A nanobody against a YlxR family protein

The binder covers a mixed surface on a YlxR family protein from a Chloroflexota bacterium, where strands, loops and helices present hydrophobic side chains among charged ones. All structures and binding outcomes here are computed predictions, not measurements.

Target sequence: MDKAAPKGAGPPHKHIPLRRCVSCGQRSPQRELVRIVRSPGGEVSVDLGRKKLPGRGAYLCRSPECWERAIKKDRLSFALKANVSPEDRQRLQEFALGQLAQAH

Starting nanobody: QVQLQESGGGLVQAGGSLRLSCAVSGSNKLIIAMDWYRQAPGKQRELVASLDVNGRTKYADSVKGRFTITRDNAKNTVYLQMNSLKPEDTAVYYCHALFASLSNLDEYYDYWGQGTQVTVSS

Computed backbone of the complex, before any changes:
């Protein structure tokens, strides 16, 4: 349990970045969300790994339902300011079904 | 506890084929990448093939066009199809996986199999 820091001692405690899921709108700690990134070349992909991929990002809950809705309702295109190609959409769907649904 | 189990190794004549399998068990984590490495006697372990979470592949130059990495998500198994085998492909082949924790997607874990011997005779 973190204690509040004394006044005047610098930052009182580590802040956990919060991000909003583009599908359901809930704010959650960034470390609980999956980043989807549009690369400079336009490809849309899952950004998981030790090294963050460059490009515009959007965040989704790891719930398969949030992913299905985001893909079906074109919410990723708005957040990423780019159309998600059919090939990229299929890869995102396969990730959600193969990894997120089965990881529960 | 995560475990990686390789199979499919053995003795084969040059020009032949083998298919290696790596089954992942005991995991409630997200698989970020699955890789094959190999180590010949007296040499350092080298990357042979890699398959990431987006389906992208990488291959060592020495195996391009001959080896193919694939994955079966339903079985949590990765394969290495090795065609046109050469004596210089002789090595212990290791499966490697990179995982992210479900509770913290910034926490990453590396797991290694025990290895399977591939021997290519001339």
């Amino acid at each position: 349990m973190d204690k509040a820091a004394p006044k005047g001692a610098g930052p009182p405690h580590k802040h956990i970045p919060l991000r909003r899921c583009v599908s359901c709108g809930q704010r959650s700690p960034q470390r609980e969300l999956v980043r989807i990134v549009r690369s400079p070349g336009g490809e849309v992909s899952v950004d998981l790994g030790r090294k963050k991929l460059p490009g515009r990002g959007a965040y989704l809950c790891r719930s398969p339902e949030c992913w299905e809705r985001a893909i079906k309702k074109d919410r990723l295109s708005f957040a990423l300011k780019a159309n998600v190609s059919p090939e990229d959409r299929q890869r995102l769907q396969e990730f959600a079904l193969g990894q997120l649904a089965q990881a529960h | 506890q995560v475990q990686l189990q390789e199979s499919g190794g053995g003795l084969v004549q040059a020009g032949g084929s083998l298919r290696l399998s790596c089954a992942v068990s005991g995991s409630n984590k997200l698989i970020i990448a699955m890789d094959w490495y190999r180590q010949a006697p007296g040499k350092q372990r080298e990357l042979v093939a890699s398959l990431d979470v987006n389906g992208r592949t990488k291959y060592a130059d020495s195996v391009k066009g001959r080896f193919t990495i694939t994955r079966d998500n339903a079985k949590n198994t990765v394969y290495l199809q090795m065609n046109s085998l050469k004596p210089e492909d002789t090595a212990v082949y290791y499966c490697h996986a990179l995982f992210a924790s479900l509770s913290n997607l910034d926490e990453y874990y590396d797991y290694w199999g025990q290895g399977t011997q591939v021997t290519v005779s001339s």

Numbering runs sequentially along each chain rather than by an antibody scheme. The binder's CDR1 lies against the target's L48, G49, Q99 and L100, while CDR2 meets E43, S45, V46 and F95. CDR3 covers the target's R31, L33, V34, L48, R50 and R62. Every swap is in the binder, and each mutant is compared with the baseline, the best design so far.

Introducing L98->D and F99->M raises the predicted affinity. The binder's L98 only grazes the target's R50, whereas D98 forms a salt bridge with it, joining the one from the binder's D110. Neither side chain at position 99 holds a lasting contact. The added charge pairing is the likeliest explanation, though new contacts also appear elsewhere. Both swaps enter the baseline.

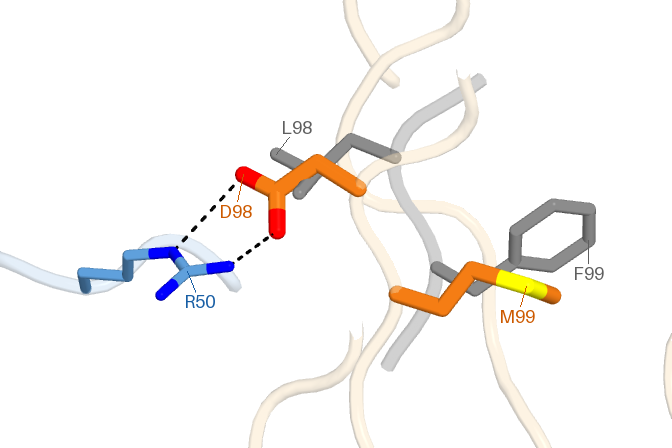
L98->D and F99->M with the target's R50, showing old side chains in gray, new ones in orange and target residues in blue. Here and below, any dashes link polar atoms that lie close in one sampled model; only those that persist from model to model count as bonds in the text.

Together, N28->Q, N54->M and L105->I render the binder far less sticky in the model, with no reliable placement on the target. In the baseline, N54 hydrogen-bonds to the backbone of the target's V46, and L105 nestles against the target's L33, V34 and L48. Methionine lacks the polar amide and isoleucine branches closer to the backbone, so either could spoil the fit. N28 has little contact to lose. The baseline stands.

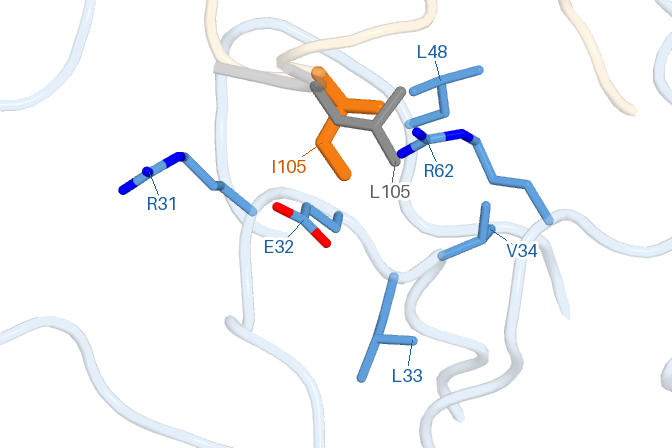
L105->I with the target's R31, E32, L33, V34, L48 and R62.

The N28->T, I32->V, Y108->H variant is a keeper, predicted to bind better. V32 still touches the target's L48 but no longer G49. H108 stays against the target's G49 and R50, hydrogen-bonding to the backbone of L48 where tyrosine bonded to those of G49 and K7. T28 has no lasting contact. Smaller side chains may suit this loop, although the contacts do not clearly explain the gain. All three swaps carry forward.

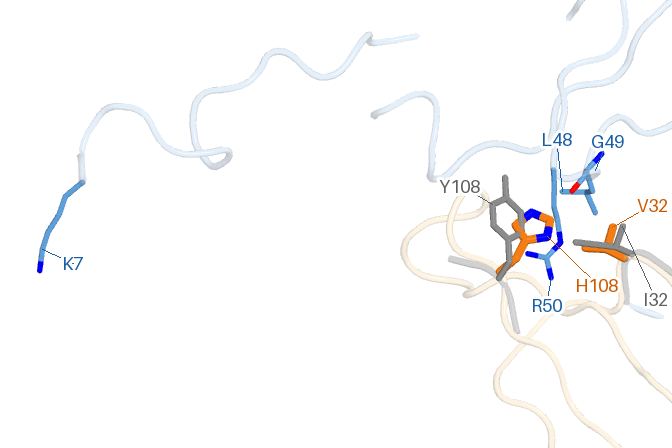
Y108->H and I32->V with the target's K7, L48, G49 and R50.

For L102->Y, Y109->W and D110->E, the predicted binding outlook is negative. Y102 preserves leucine's contacts with the target's R62 and A103, E110 still pairs with the target's R50, and W109 gives up only a glancing touch. These contacts leave the decline unexplained, and the swaps are dropped.

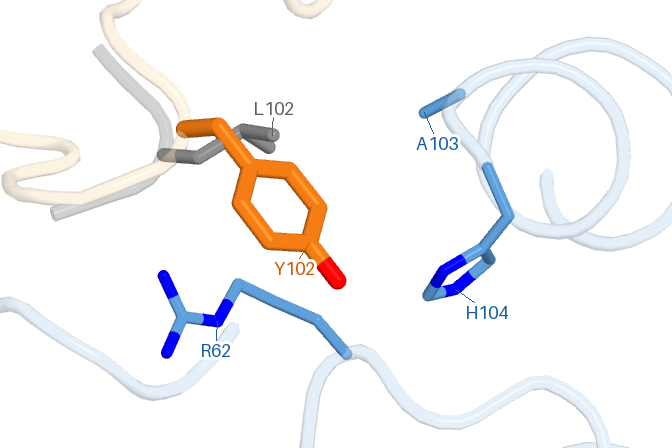
L102->Y with the target's R62, A103 and H104.

Introducing N54->E, N104->S and D110->S sharply lowers the predicted affinity. E54 keeps the bond to the target's V46 backbone and adds a salt bridge with R91, while S104 remains against the target's R31. S110, however, cannot replace aspartate's salt bridge to the target's R50. That loss may outweigh the new pairing, as may the binder's R56 now lying near the target's equally positive R91. The baseline is unchanged.

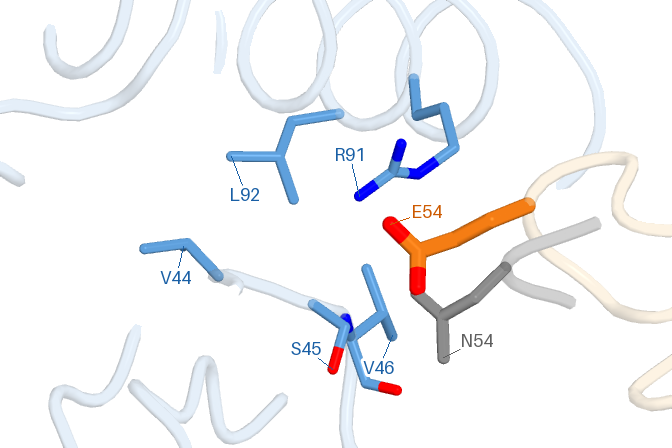
N54->E with the target's V44, S45, V46, R91 and L92.

The swaps L30->S, S103->R and N104->Q make the modelled binder much less sticky. S30 trades leucine's packing against the target's Q99 and L100 for a hydrogen bond to Q99, and Q104 adds one to the target's R31. R103 brings positive charge near the target's R31 and R62 while hardly touching them. Lost hydrophobic contact and charge repulsion are both plausible costs. None is kept.

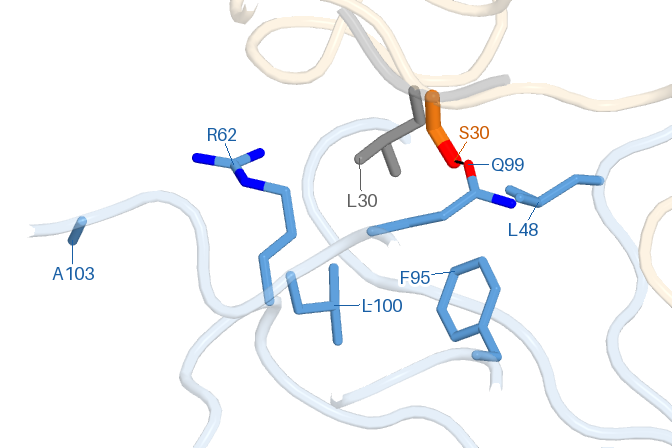
L30->S with the target's L48, R62, F95, Q99, L100 and A103.

The V53->I, D98->A, L105->Y variant is a drop, expected to bind far worse. I53 meets the target's V46 and F95 just as valine does. Y105 holds the backbone bond to the target's R31 and the hydrophobic contacts, though it shifts from R62 toward E32. The clearest loss is at A98, which has no charge to pair with the target's R50, but tyrosine's bulk may also contribute.

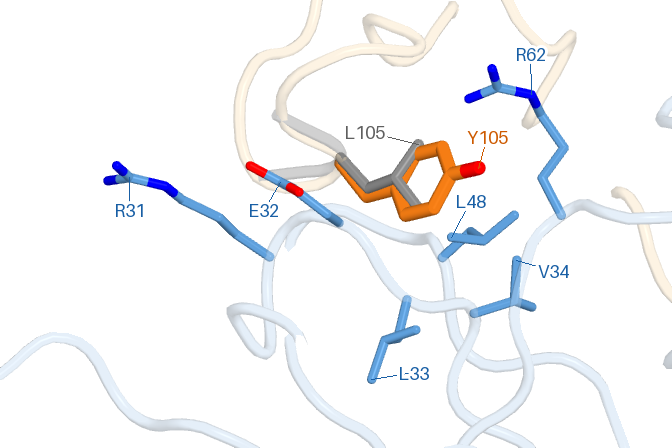
L105->Y with the target's R31, E32, L33, V34, L48 and R62.

For K29->S, A33->T and S101->G, the computed binding outlook is positive. None of the old residues has a lasting target contact, and S29 and G101 merely brush the target's Q99 and R62, respectively. Elsewhere, the binder's L30 moves from Q99 and L100 to L48 on the target, and N54 gains packing against the target's R91. The benefit may be indirect, through loop shape or less positive charge. This mutant becomes the baseline.

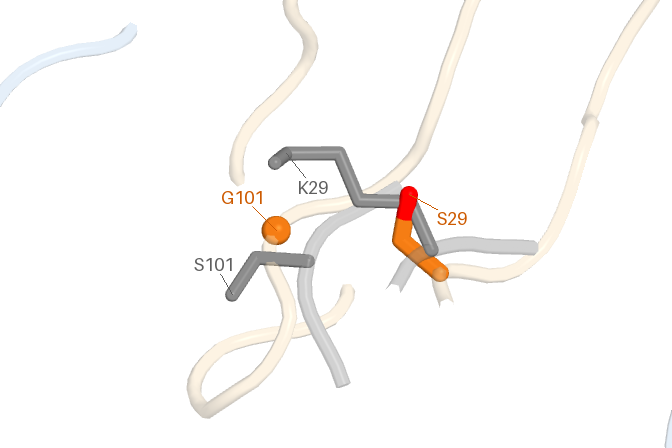
K29->S and S101->G, with no target residue near enough to be drawn.

Introducing V32->I, N104->W and Y109->W greatly lowers the predicted affinity, and the model cannot settle on a bound arrangement. I32 and W109 have each appeared in well-defined complexes already. Suspicion therefore falls on W104, which puts a large ring where a small amide rests against the target's R31. The baseline stays.

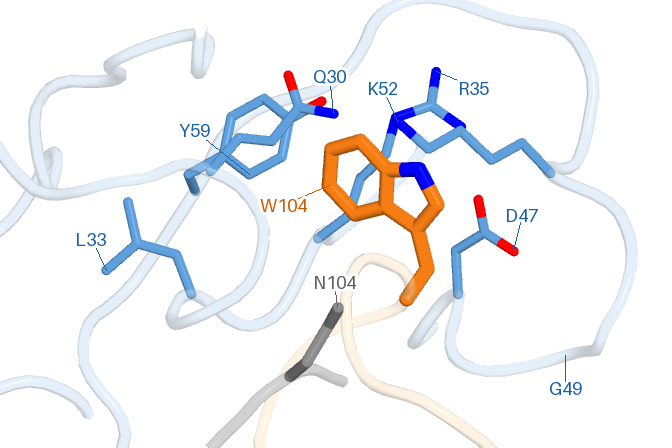
N104->W laid onto the baseline's pose, with the target's Q30, L33, R35, D47, G49, K52 and Y59.

With T28->E, L105->A and Y109->D, the binder is predicted to be far less sticky. A105 retains the backbone bond to the target's R31 but loses all of leucine's packing against E32, L33, V34, L48 and R62. The new acids only skim the target. Emptying that largely hydrophobic site is the probable cost, and the mutant is set aside.

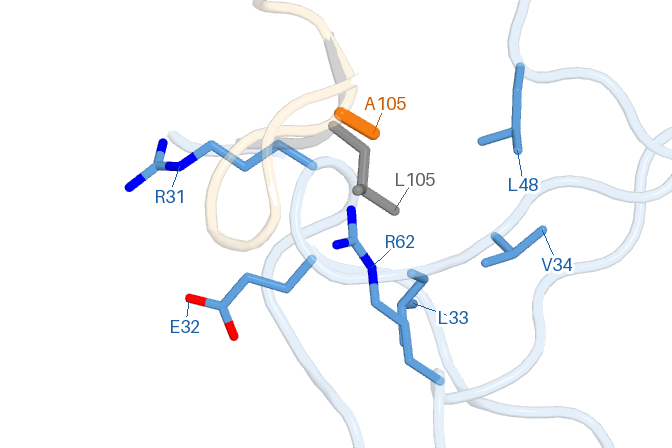
L105->A with the target's R31, E32, L33, V34, L48 and R62.

The N54->T, H108->T variant is a drop, with far worse predicted binding and no dependable docking position. In the baseline, N54 and H108 hydrogen-bond to the target's backbone at V46 and L48, respectively. Threonine is polar too, but may be too short or too branched to reach these fixed partners.

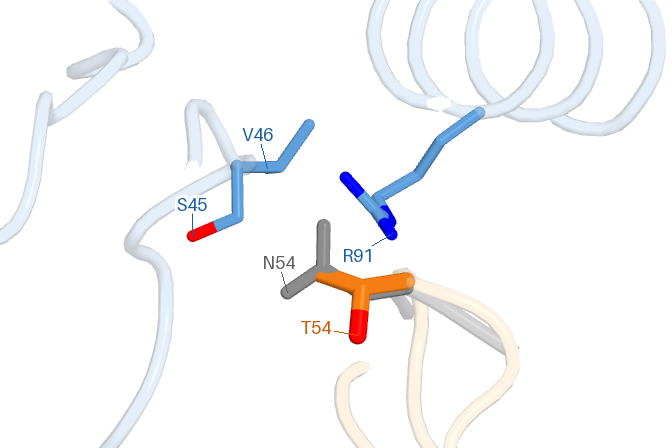
N54->T laid onto the baseline's pose, with the target's S45, V46 and R91.

For V32->H, V53->G and L102->S, the predicted binding outlook is strongly negative, and the complex is left unresolved. H32 puts a polar ring where valine touches the target's L48, and G53 removes the side chain that meets the target's V46 and F95. Either could weaken the hydrophobic contact. L102 bonds to the target's R62 through its backbone, so serine's effect is harder to judge. The swaps are discarded.

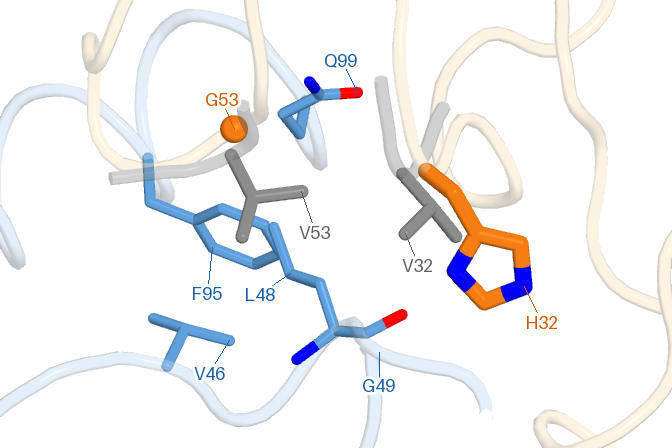
V53->G and V32->H with the target's V46, L48, G49, F95 and Q99.

Introducing R56->H, S103->W and L105->E lowers the computed affinity steeply. H56 reduces the salt bridge with the target's E43 to a hydrogen bond, and W103 makes as little contact as serine. E105 finds a salt bridge with the target's K52 but leaves L33 and V34. A charge seems a poor substitute for leucine there. The baseline holds.

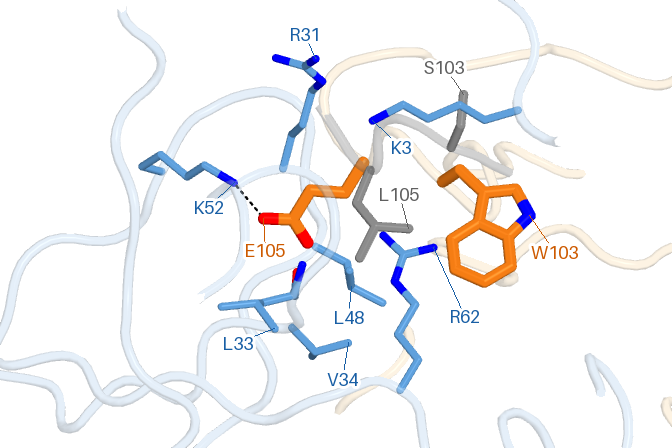
L105->E and S103->W with the target's K3, R31, L33, V34, L48, K52 and R62.

Combined, R56->Y, N104->W and D110->Q leave the binder much less sticky in the prediction. Y56 and Q110 give up the salt bridges to the target's E43 and R50, though Y56 hydrogen-bonds to E43 and R91. The binder shifts, with W104 leaving the target's R31 for Q30, R35, D47 and K52, and the binder's L102 and L105 losing their backbone bonds. Tryptophan's new contacts appear to come at the expense of CDR3's fit. Nothing carries forward.

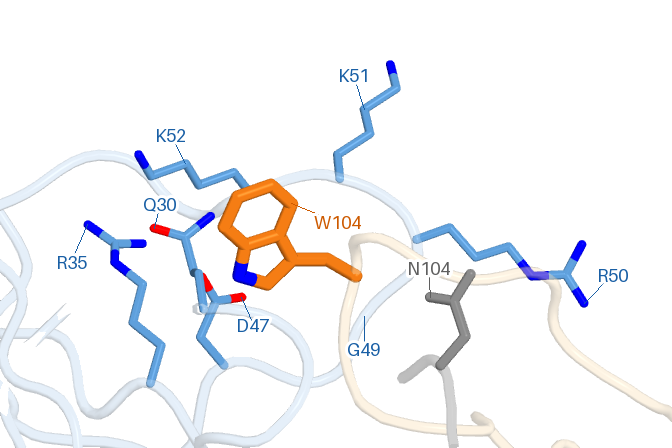
N104->W with the target's Q30, R35, D47, G49, R50, K51 and K52, the old binder laid onto the new pose.

The S29->N, L30->T, I31->T variant is a drop, predicted to bind worse. N29 still just brushes the target's Q99, and T31 preserves the backbone bond to it. T30 sits against the target's F95 and Q99 instead of L48 and R62. As with serine, a small polar residue may not replace leucine's packing.

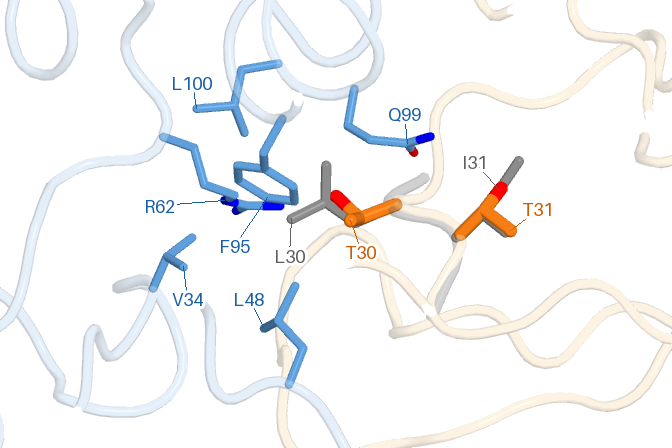
L30->T and I31->T with the target's V34, L48, R62, F95, Q99 and L100.

For N54->S, R56->K and N104->Q, the modelled binding outlook is strongly negative. K56 keeps the salt bridge to the target's E43, and Q104 again adds a hydrogen bond to the target's R31. The shorter S54 loses the bond to the target's V46 backbone and most of its contact with S45 and R91, which makes it the leading suspect. The baseline remains.

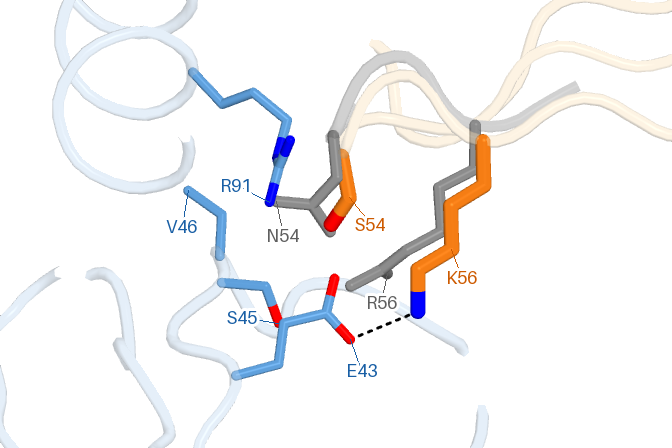
N54->S and R56->K with the target's E43, S45, V46 and R91.

Introducing T28->D, N104->D and D110->E lowers the predicted affinity. D28 stays at the fringe, D104 lies against the target's R31 without gaining a salt bridge, and E110 keeps its pairing with the target's R50. The contacts offer no clear cause, although both mutants carrying E110 decline. These swaps are left out.

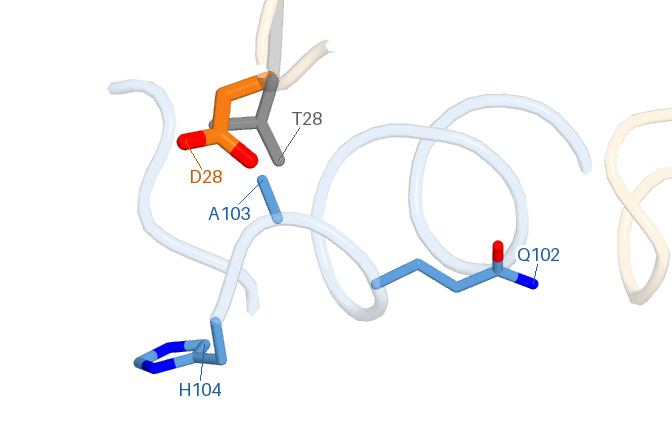
T28->D with the target's Q102, A103 and H104.

The swaps I31->Q, V32->E and L102->F render the binder far less sticky by prediction, with no trustworthy bound position. I31 and L102 bond to the target's Q99 and R62 through backbone atoms, which the new residues retain. E32 places a charge against the target's hydrophobic L48, the most evident mismatch. The mutant is dropped.

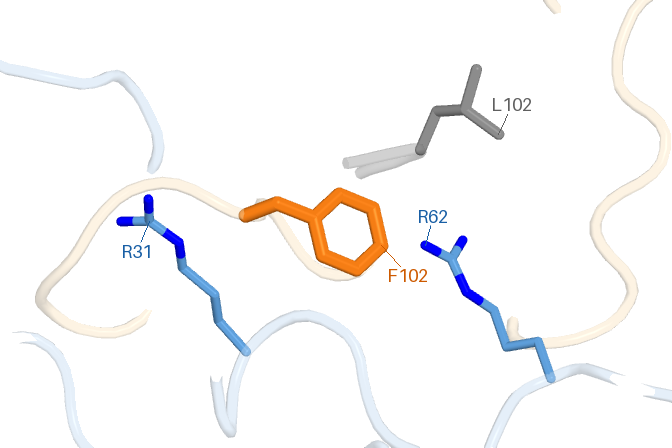
L102->F laid onto the baseline's pose, with the target's R31 and R62.

The best design carries N28->T, K29->S, I32->V, A33->T, L98->D, F99->M, S101->G and Y108->H. It is predicted to bind far better than the start, with a confidently modelled interface.

Final nanobody: QVQLQESGGGLVQAGGSLRLSCAVSGSTSLIVTMDWYRQAPGKQRELVASLDVNGRTKYADSVKGRFTITRDNAKNTVYLQMNSLKPEDTAVYYCHADMAGLSNLDEHYDYWGQGTQVTVSS

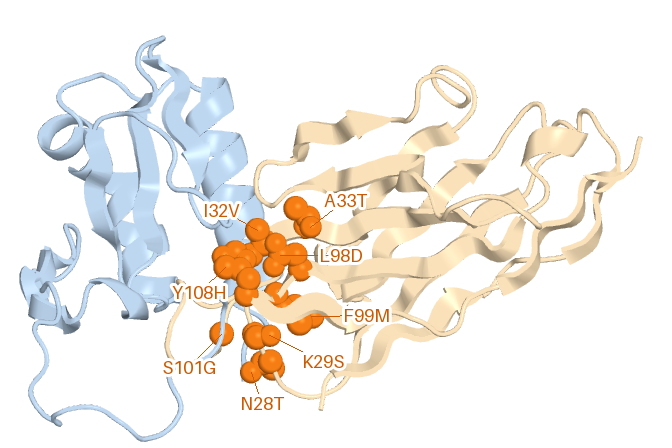
The whole final complex, with the target pale blue, the binder pale orange and side chains that differ from the start as orange spheres.

Because swaps always come in groups, preferences at single positions are inferences. The predictions favor hydrophobic side chains of moderate size on the binder: L105 against the target's L33, V34 and L48, L30 and V32 against L48, and V53 against V46 and F95. Around these, they favor the binder's D98 and D110 paired with the target's R50, and R56 paired with the target's E43. The binder's N54 and H108 supply hydrogen bonds to the target's backbone, while the backbones of I31, L102 and L105 engage the target's Q99, R62 and R31.

The predictions argue against polar or charged residues at the hydrophobic positions, neutral ones in place of the salt bridges, and a bulky ring at binder position 104. Every mutant that replaces N54 or L105 fares far worse, even when it gains a salt bridge, so both are best left in place.